Engineer: How does a nanobody grip exposed strands where hydrophobic side chains sit among polar groups, bordered by acidic loops? That is the problem posed by this site on a Peptidase A2 domain-containing protein from Clostridium.

The target sequence: MINLRYQHKLLFCSLNLTIDNQLLHLENVLLDTGSATTLINSDYIHFDGNEELVNVHGVGGYESVLMKPFRSISINDSTVHDVLLCVGEMDYGIHIDLLIGLDLLKTLNADISIKNMCLEFSNY

The starting nanobody: EVQLVESGGGLVQPGGSLTLSCAASGFIFSLSQMAWYRQAPGKKRELVAGILTNGSEYYMDSVKGRFTISRDNAKNSVYLQMNSLRAEDTAVYYCAALDNDEGNKEYWGQGTLVTVSS

Predicted complex (target, then binder):
Amino acid sequence: MINLRYQHKLLFCSLNLTIDNQLLHLENVLLDTGSATTLINSDYIHFDGNEELVNVHGVGGYESVLMKPFRSISINDSTVHDVLLCVGEMDYGIHIDLLIGLDLLKTLNADISIKNMCLEFSNY
Amino acid sequence: EVQLVESGGGLVQPGGSLTLSCAASGFIFSLSQMAWYRQAPGKKRELVAGILTNGSEYYMDSVKGRFTISRDNAKNSVYLQMNSLRAEDTAVYYCAALDNDEGNKEYWGQGTLVTVSS
Repeated sequence: MINLRYQHKLLFCSLNLTIDNQLLHLENVLLDTGSATTLINSDYIHFDGNEELVNVHGVGGYESVLMKPFRSISINDSTVHDVLLCVGEMDYGIHIDLLIGLDLLKTLNADISIKNMCLEFSNY
Repeated sequence: EVQLVESGGGLVQPGGSLTLSCAASGFIFSLSQMAWYRQAPGKKRELVAGILTNGSEYYMDSVKGRFTISRDNAKNSVYLQMNSLRAEDTAVYYCAALDNDEGNKEYWGQGTLVTVSS
């Protein structure tokens, strides 16, 4: 169970991310059901040449993004395999470590409770 | 008809420099992202450097500070300046374009060989 914080009209949380055998304690994680993709701050990424330039379809057409594949990532106690993350700089007036989009929320079978201000993942 | 033609490859000593060039035609160059990939024998192709339409640049960590990607929209050309070359930079280098108009439509050059050897 992950507690949500309402800040700047958005939902934030703190969580542990394991990526490339590196444990990260992320305090500024944005929960965004309006994003199709999950974005990791480029500060946490080693660029080893397995990344791709990709166009993604948006409301106004295609937008280019950098994507990086990972064999696995872990969010707290939940592990996801064969994951693509968008990589970018995030400067919204505050530091954002990770934006969790619908792709990851669906994969983790997320339950979001606005009433209880919590997020829960169901690993099966 | 889309064409990407690389040039500037060759044999160079460790610590040397080369400039790769890629001349593009058959698409709207200013609306495309451009990239340099490389592939050494027996290895996976790697994204070495990219330049997005907004001017943002990507570099693989092992080349950052040594390689510089640039583009000239008036000449429909993209360049890779390679400095402080190492043996591990030996590969066939490919120019690639990602066409913003067609989604993920990719165009590739035939490649130019860079050999870094004593």

Analyst: It has to cover the hydrophobic surface while giving buried polar groups new partners. Every structure and effect on binding described here comes from computational prediction, with no laboratory measurement behind it. Numbering runs sequentially along each chain, not by an antibody scheme.

Initially, the binder's framework meets the target loop around Gly49, CDR2 covers target Phe47, Leu53 and Leu66, and CDR3 hydrogen-bonds to target Asn55. Each design is compared with its parent, the best design so far.

Engineer: What does L52A/Y59W/N100F/E106F do?

Analyst: The predicted effect is strongly negative. Binder Leu52 originally rests against target Leu53, while the other positions contribute little contact. Trimming that leucine and adding aromatic bulk elsewhere leaves no reliable binding pose, so the cause is unresolved.

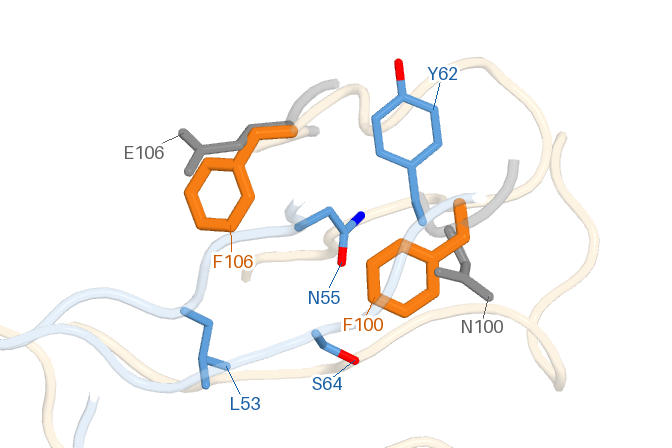
N100F/E106F is overlaid on the parent's pose, with old side chains gray, new ones orange, and target Leu53, Asn55, Tyr62 and Ser64 blue. Dashes in these pictures mark polar contacts in a single prediction; the text counts only contacts that most of the models share.

Engineer: And Q33L/E102D?

Analyst: Predicted binding is essentially unchanged. Binder Leu33 gives up glutamine's hydrogen bond to target Ser64 but adds packing against target Leu53, while position 102 stays out of steady contact. CDR3 also loses some contacts with target Asn55, so gains and losses may cancel. The starting design remains the parent.

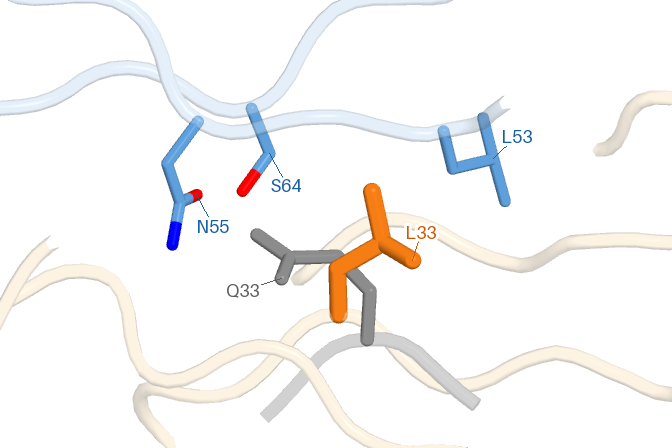
Q33L is shown with target Leu53, Asn55 and Ser64.

Engineer: What about L52Y?

Analyst: It underperforms badly in silico. Replacing the CDR2 leucine that touches target Leu53 leaves the binder without a dependable placement. The larger, rigid ring may not fit this parent's arrangement.

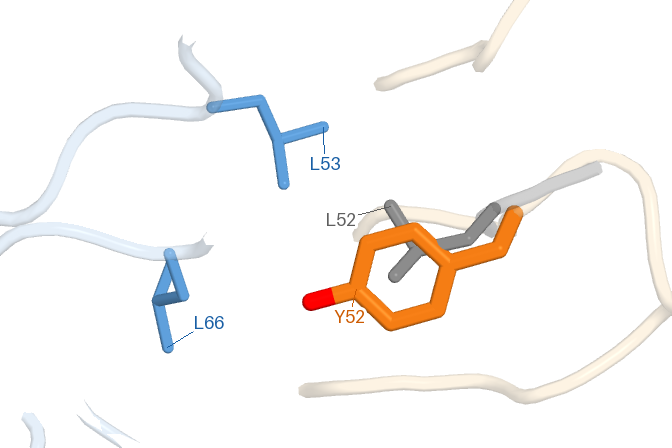
L52Y is overlaid on the parent's pose beside target Leu53 and Leu66.

Engineer: How does S56K/L98I/N104Q fare?

Analyst: It is expected to enhance affinity and becomes the parent. In CDR2, Ser56 has no steady partner, whereas the long, positive Lys56 forms a salt bridge with target Glu89. In CDR3, Gln104 keeps the hydrogen bond to target Asn55's backbone and packs against target Val54, although Ile98 touches that strand less than leucine does. Charge pairing is a plausible contributor, but no mutation is isolated.

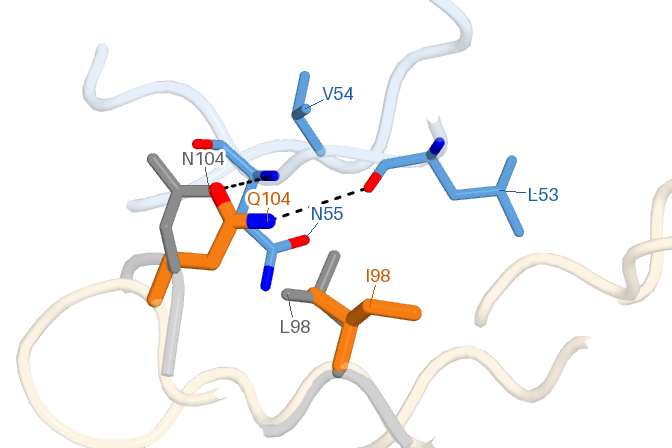
L98I/N104Q is shown with target Leu53, Val54 and Asn55.

Engineer: What happens with Y58H/I98Y/D99N/N100S?

Analyst: A large reduction in affinity is expected. In the parent, Tyr58 covers target Phe47 and Leu66 and hydrogen-bonds to target Glu51, while Asn100 lies against target Asn55 and Tyr62. With both patches altered, no trustworthy complex emerges.

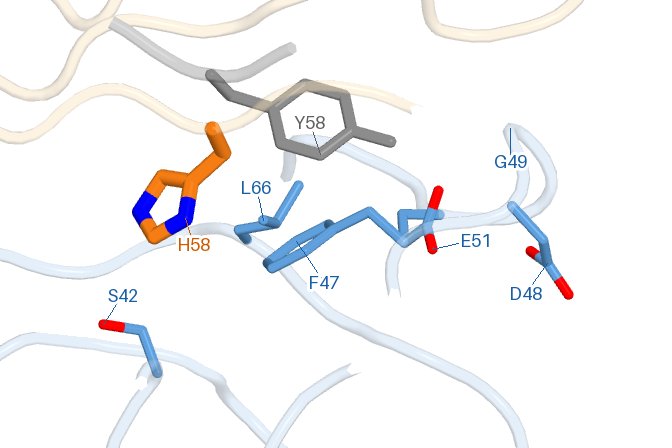
Y58H is shown with target Phe47, Glu51 and Leu66.

Engineer: And D99E/N100A?

Analyst: The predicted effect is neutral, and the parent stays. Binder Glu99 gains a hydrogen bond to target Asn55 through its backbone, while the small Ala100 loses most of asparagine's packing against target Asn55 and Tyr62. These CDR3 changes may offset each other.

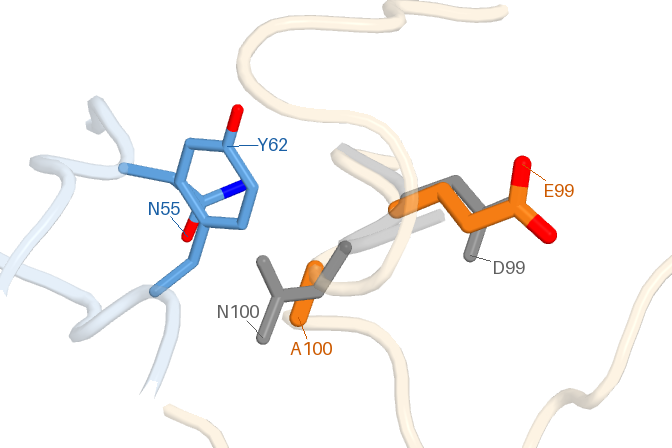
D99E/N100A is shown with target Asn55 and Tyr62.

Engineer: What does Y58V do?

Analyst: It underperforms in silico. Binder Val58 still reaches target Leu66 but loses target Phe47 and the hydrogen bond to target Glu51. A short, branched side chain apparently cannot span this patch as tyrosine's ring and hydroxyl do.

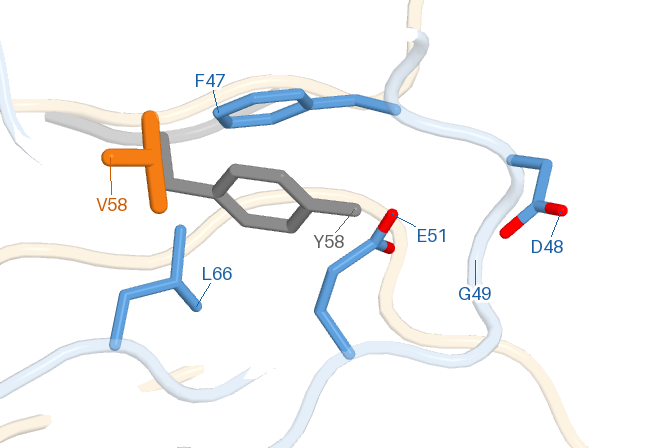
Y58V is shown with target Phe47, Glu51 and Leu66.

Engineer: How about L52I/Y58R/N100R?

Analyst: Its predicted effect is strongly negative, with no credible pose. The mutations reshape the side chain against target Leu53 and Ser64, put a charge where tyrosine covers target Phe47 and Leu66, and add another near target Tyr62. Burying charge could be costly, but the effects cannot be separated.

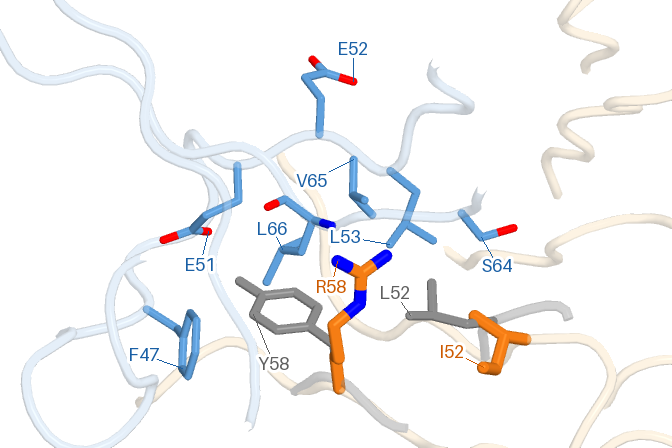
L52I/Y58R is overlaid on the parent's pose near target Phe47, Glu51, Leu53 and Leu66.

Engineer: And L52I/Q104A?

Analyst: This is expected to reduce affinity sharply, and the binder's position becomes uncertain. Isoleucine branches closer to the backbone than leucine, which may disturb packing against target Leu53 and Ser64. Alanine removes the glutamine side chain that meets target Val54 and the backbone of target Asn55. Either or both could matter.

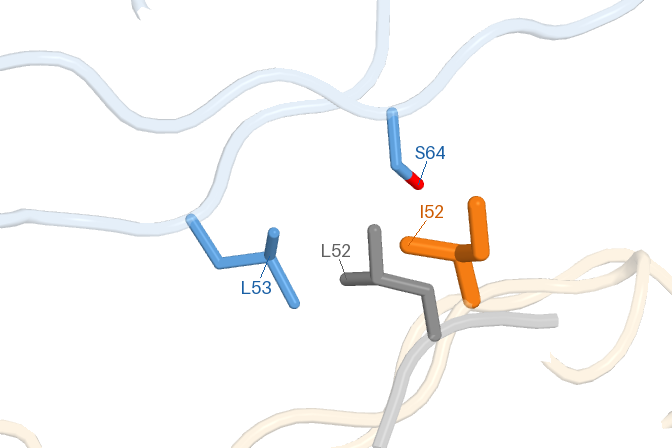
L52I is shown with target Leu53 and Ser64.

Engineer: What comes of L31R?

Analyst: It outperforms the parent in silico and is carried forward. Neither leucine nor arginine at this CDR1 position makes steady contact with the target, so direct contacts do not explain the gain. Longer-range attraction to the acidic site is one possibility.

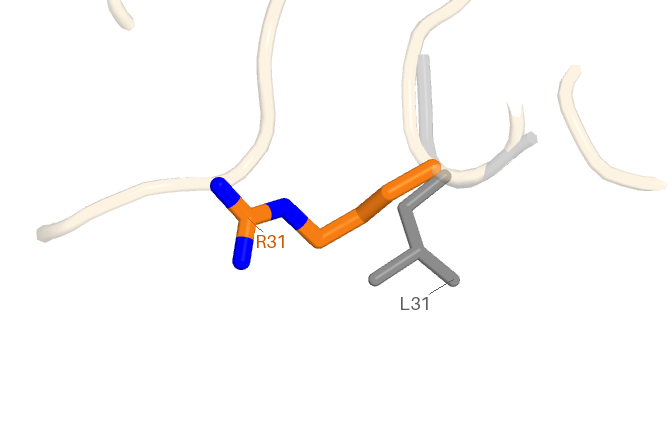
L31R is shown with no target residue close enough to be drawn.

Engineer: What about L52Y/Y58V/N100A?

Analyst: Predicted binding is far poorer, and no pose is reliable. In the parent, Leu52 only grazes target Leu53 and Ser64, Tyr58 meets target Leu66, and Asn100 meets target Asn55. L52Y and Y58V each underperform alone in earlier parents, so both may contribute.

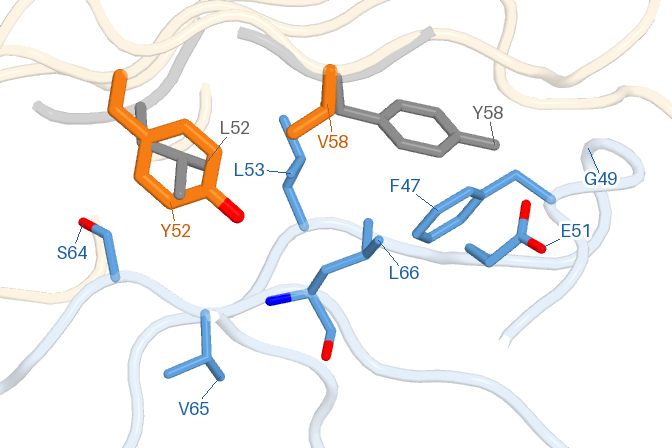
L52Y/Y58V is overlaid on the parent's pose near target Phe47, Leu53, Ser64 and Leu66.

Engineer: How does Q33S/Y59D/D99L/G103S compare?

Analyst: The predicted effect is negative. Binder Gln33 packs against target Leu53 and Ser64 and hydrogen-bonds to target Val54 and Asn55, and serine seems too short to replace it. Binder Leu99 gains a backbone bond to target Asn55, Ser103 has no steady partner, and position 59 still only brushes target Phe47. New packing elsewhere apparently fails to cover the losses.

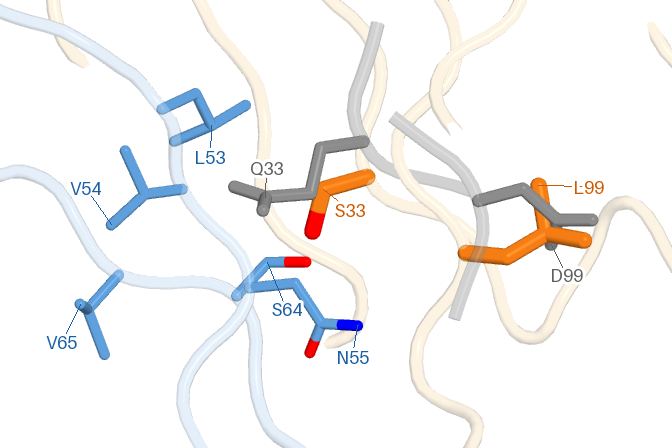
Q33S/D99L is shown with target Leu53, Val54, Asn55 and Ser64.

Engineer: And L52Y/D101S/G103S/E106Q?

Analyst: It outperforms the parent by a wide margin in silico and replaces it. Where leucine grazes target Leu53 and Ser64, binder Tyr52 occupies a different patch, against target Ser42, Gly88 and Glu89, and hydrogen-bonds to target Val87's backbone. CDR3 positions with little or no previous contact also engage: the backbones of Ser101 and Ser103 bond to target Asn55, and Gln106 bonds to target Leu53's backbone.

Elsewhere, binder Gln33 trades its bonds to target Val54 and Asn55 for the backbone of target Val65, and binder Ala35 and Tyr37 gain contacts. Since L52Y alone is strongly negative in the starting design, the CDR3 mutations may permit a shifted fit that accommodates the ring. The credit belongs to the combination.

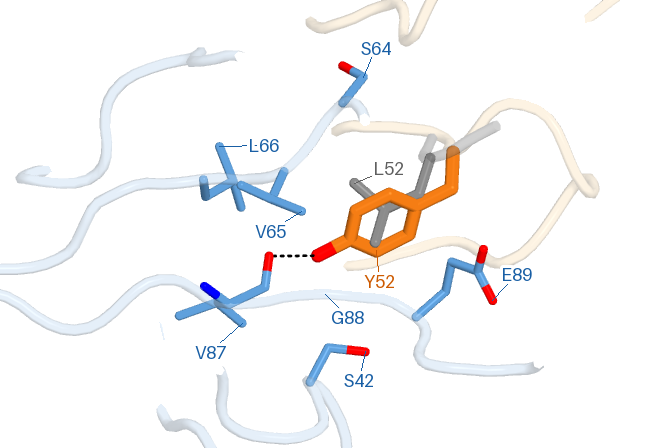
L52Y is shown with the old binder overlaid on the new pose, near target Ser42, Val87, Gly88 and Glu89.

Engineer: What does K56D/S101D do?

Analyst: It is expected to reduce affinity greatly, and no convincing pose remains. The parent's Lys56 now forms a salt bridge with target Asp43, hydrogen-bonds to target Asn41 and Ser42, and lies against target Glu89. Aspartate would probably be repelled there. Restoring binder Asp101 may also unsettle CDR3 at target Asn55.

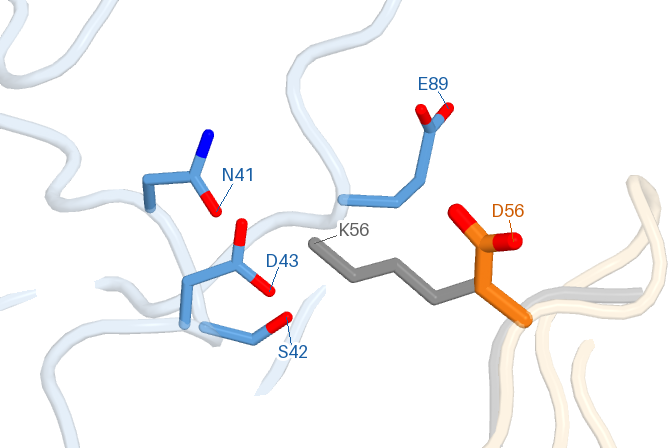
K56D is overlaid on the parent's pose beside target Asn41, Ser42, Asp43 and Glu89.

Engineer: What about N100A/Q104N?

Analyst: It roughly matches the parent in silico and is not kept. Binder Ala100 loses asparagine's hydrogen bonds to the backbone of target Tyr62 and Glu63. Binder Asn104 retains the bond to target Asn55's backbone, with less packing. The lost bonds may bring little net benefit, as is common where water can substitute.

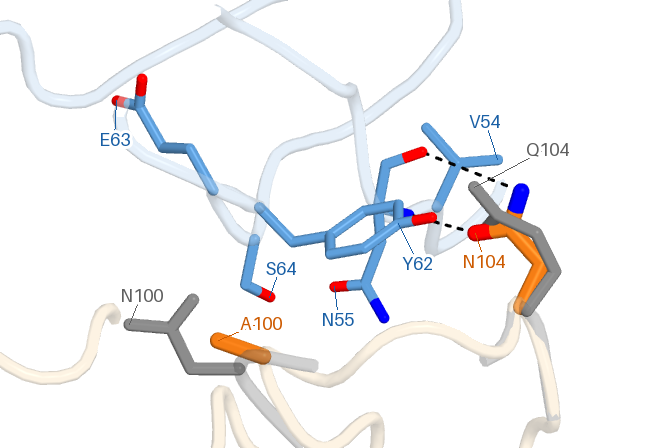
N100A/Q104N is shown with target Asn55, Tyr62, Glu63 and Ser64.

Engineer: And D99H/S101L/S103N/Q104N?

Analyst: This design underperforms severely in silico. Binder positions 99, 101 and 103 all lose their backbone bonds to target Asn55, although Asn104 engages it closely. Binder Gln33 also loses its bonds to target Ser64 and Val65. The bulkier residues may reshape CDR3, which would explain how side-chain mutations break backbone contacts.

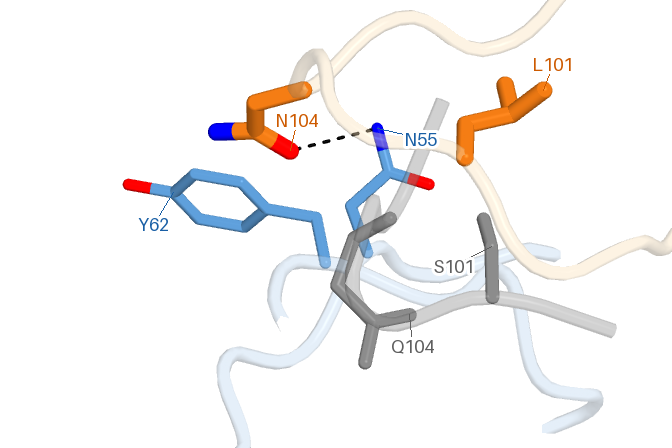
S101L/Q104N is shown with the old binder overlaid on the new pose, near target Asn55 and Tyr62.

Engineer: How does N54G/N100A fare?

Analyst: The predicted effect is positive, and both mutations are kept. In CDR2, Gly54 bonds to target Glu89 through its backbone, replacing asparagine's side-chain contacts. Binder Ala100 gives up the bonds to target Tyr62 and Glu63 but still packs against the latter. Glycine may ease the CDR2 turn, and N100A appears in two neutral designs, but neither mutation is tested alone.

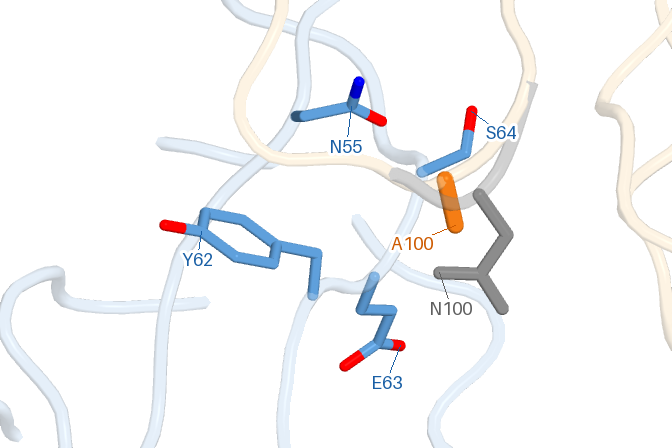
N100A is shown with target Asn55, Tyr62, Glu63 and Ser64.

Engineer: Which design is best overall?

Analyst: That one, carrying L31R/L52Y/N54G/S56K/L98I/N100A/D101S/G103S/N104Q/E106Q. It far outperforms the starting nanobody in silico, with a confidently predicted interface.

Its sequence: EVQLVESGGGLVQPGGSLTLSCAASGFIFSRSQMAWYRQAPGKKRELVAGIYTGGKEYYMDSVKGRFTISRDNAKNSVYLQMNSLRAEDTAVYYCAAIDASESQKQYWGQGTLVTVSS

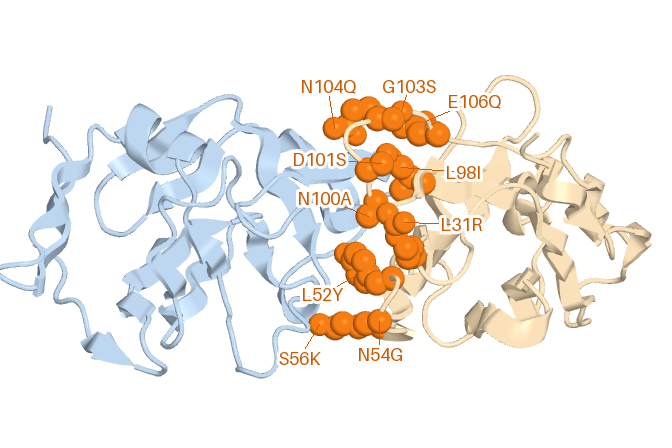
The whole final complex shows the target in pale blue and the binder in pale orange, with side chains that differ from the start as orange spheres.

Engineer: What does this target want from a binder?

Analyst: In CDR2, the predictions favor an aromatic Tyr58 spanning target Phe47 and Leu66, a positive Lys56 between target Asp43 and Glu89, and a compact Gly54 nearby. Binder Tyr52 is favored against target Gly88 and Glu89, but only in designs that also carry Ser101, Ser103 and Gln106.

In CDR3, they favor small residues at 101 and 103 whose backbones join that of Asp99 in bonding to target Asn55, plus amides at 104 and 106 that reach the target's backbone. Alanine suffices at 100. Binder Gln33, Ala35, Tyr37 and Ile98 surround target Leu53, while framework Leu47 and Asp61 pair backbone to backbone with target Gly49 and Phe47. Binder Arg31 is favored without a steady contact.

The predictions argue against shortening Tyr58 to valine or introducing Tyr52 on its own. With less certainty, because those mutations come in groups, they also disfavor alanine or isoleucine at binder position 52, an acid at 56, serine at 33, and extra bulk at 101 and 103.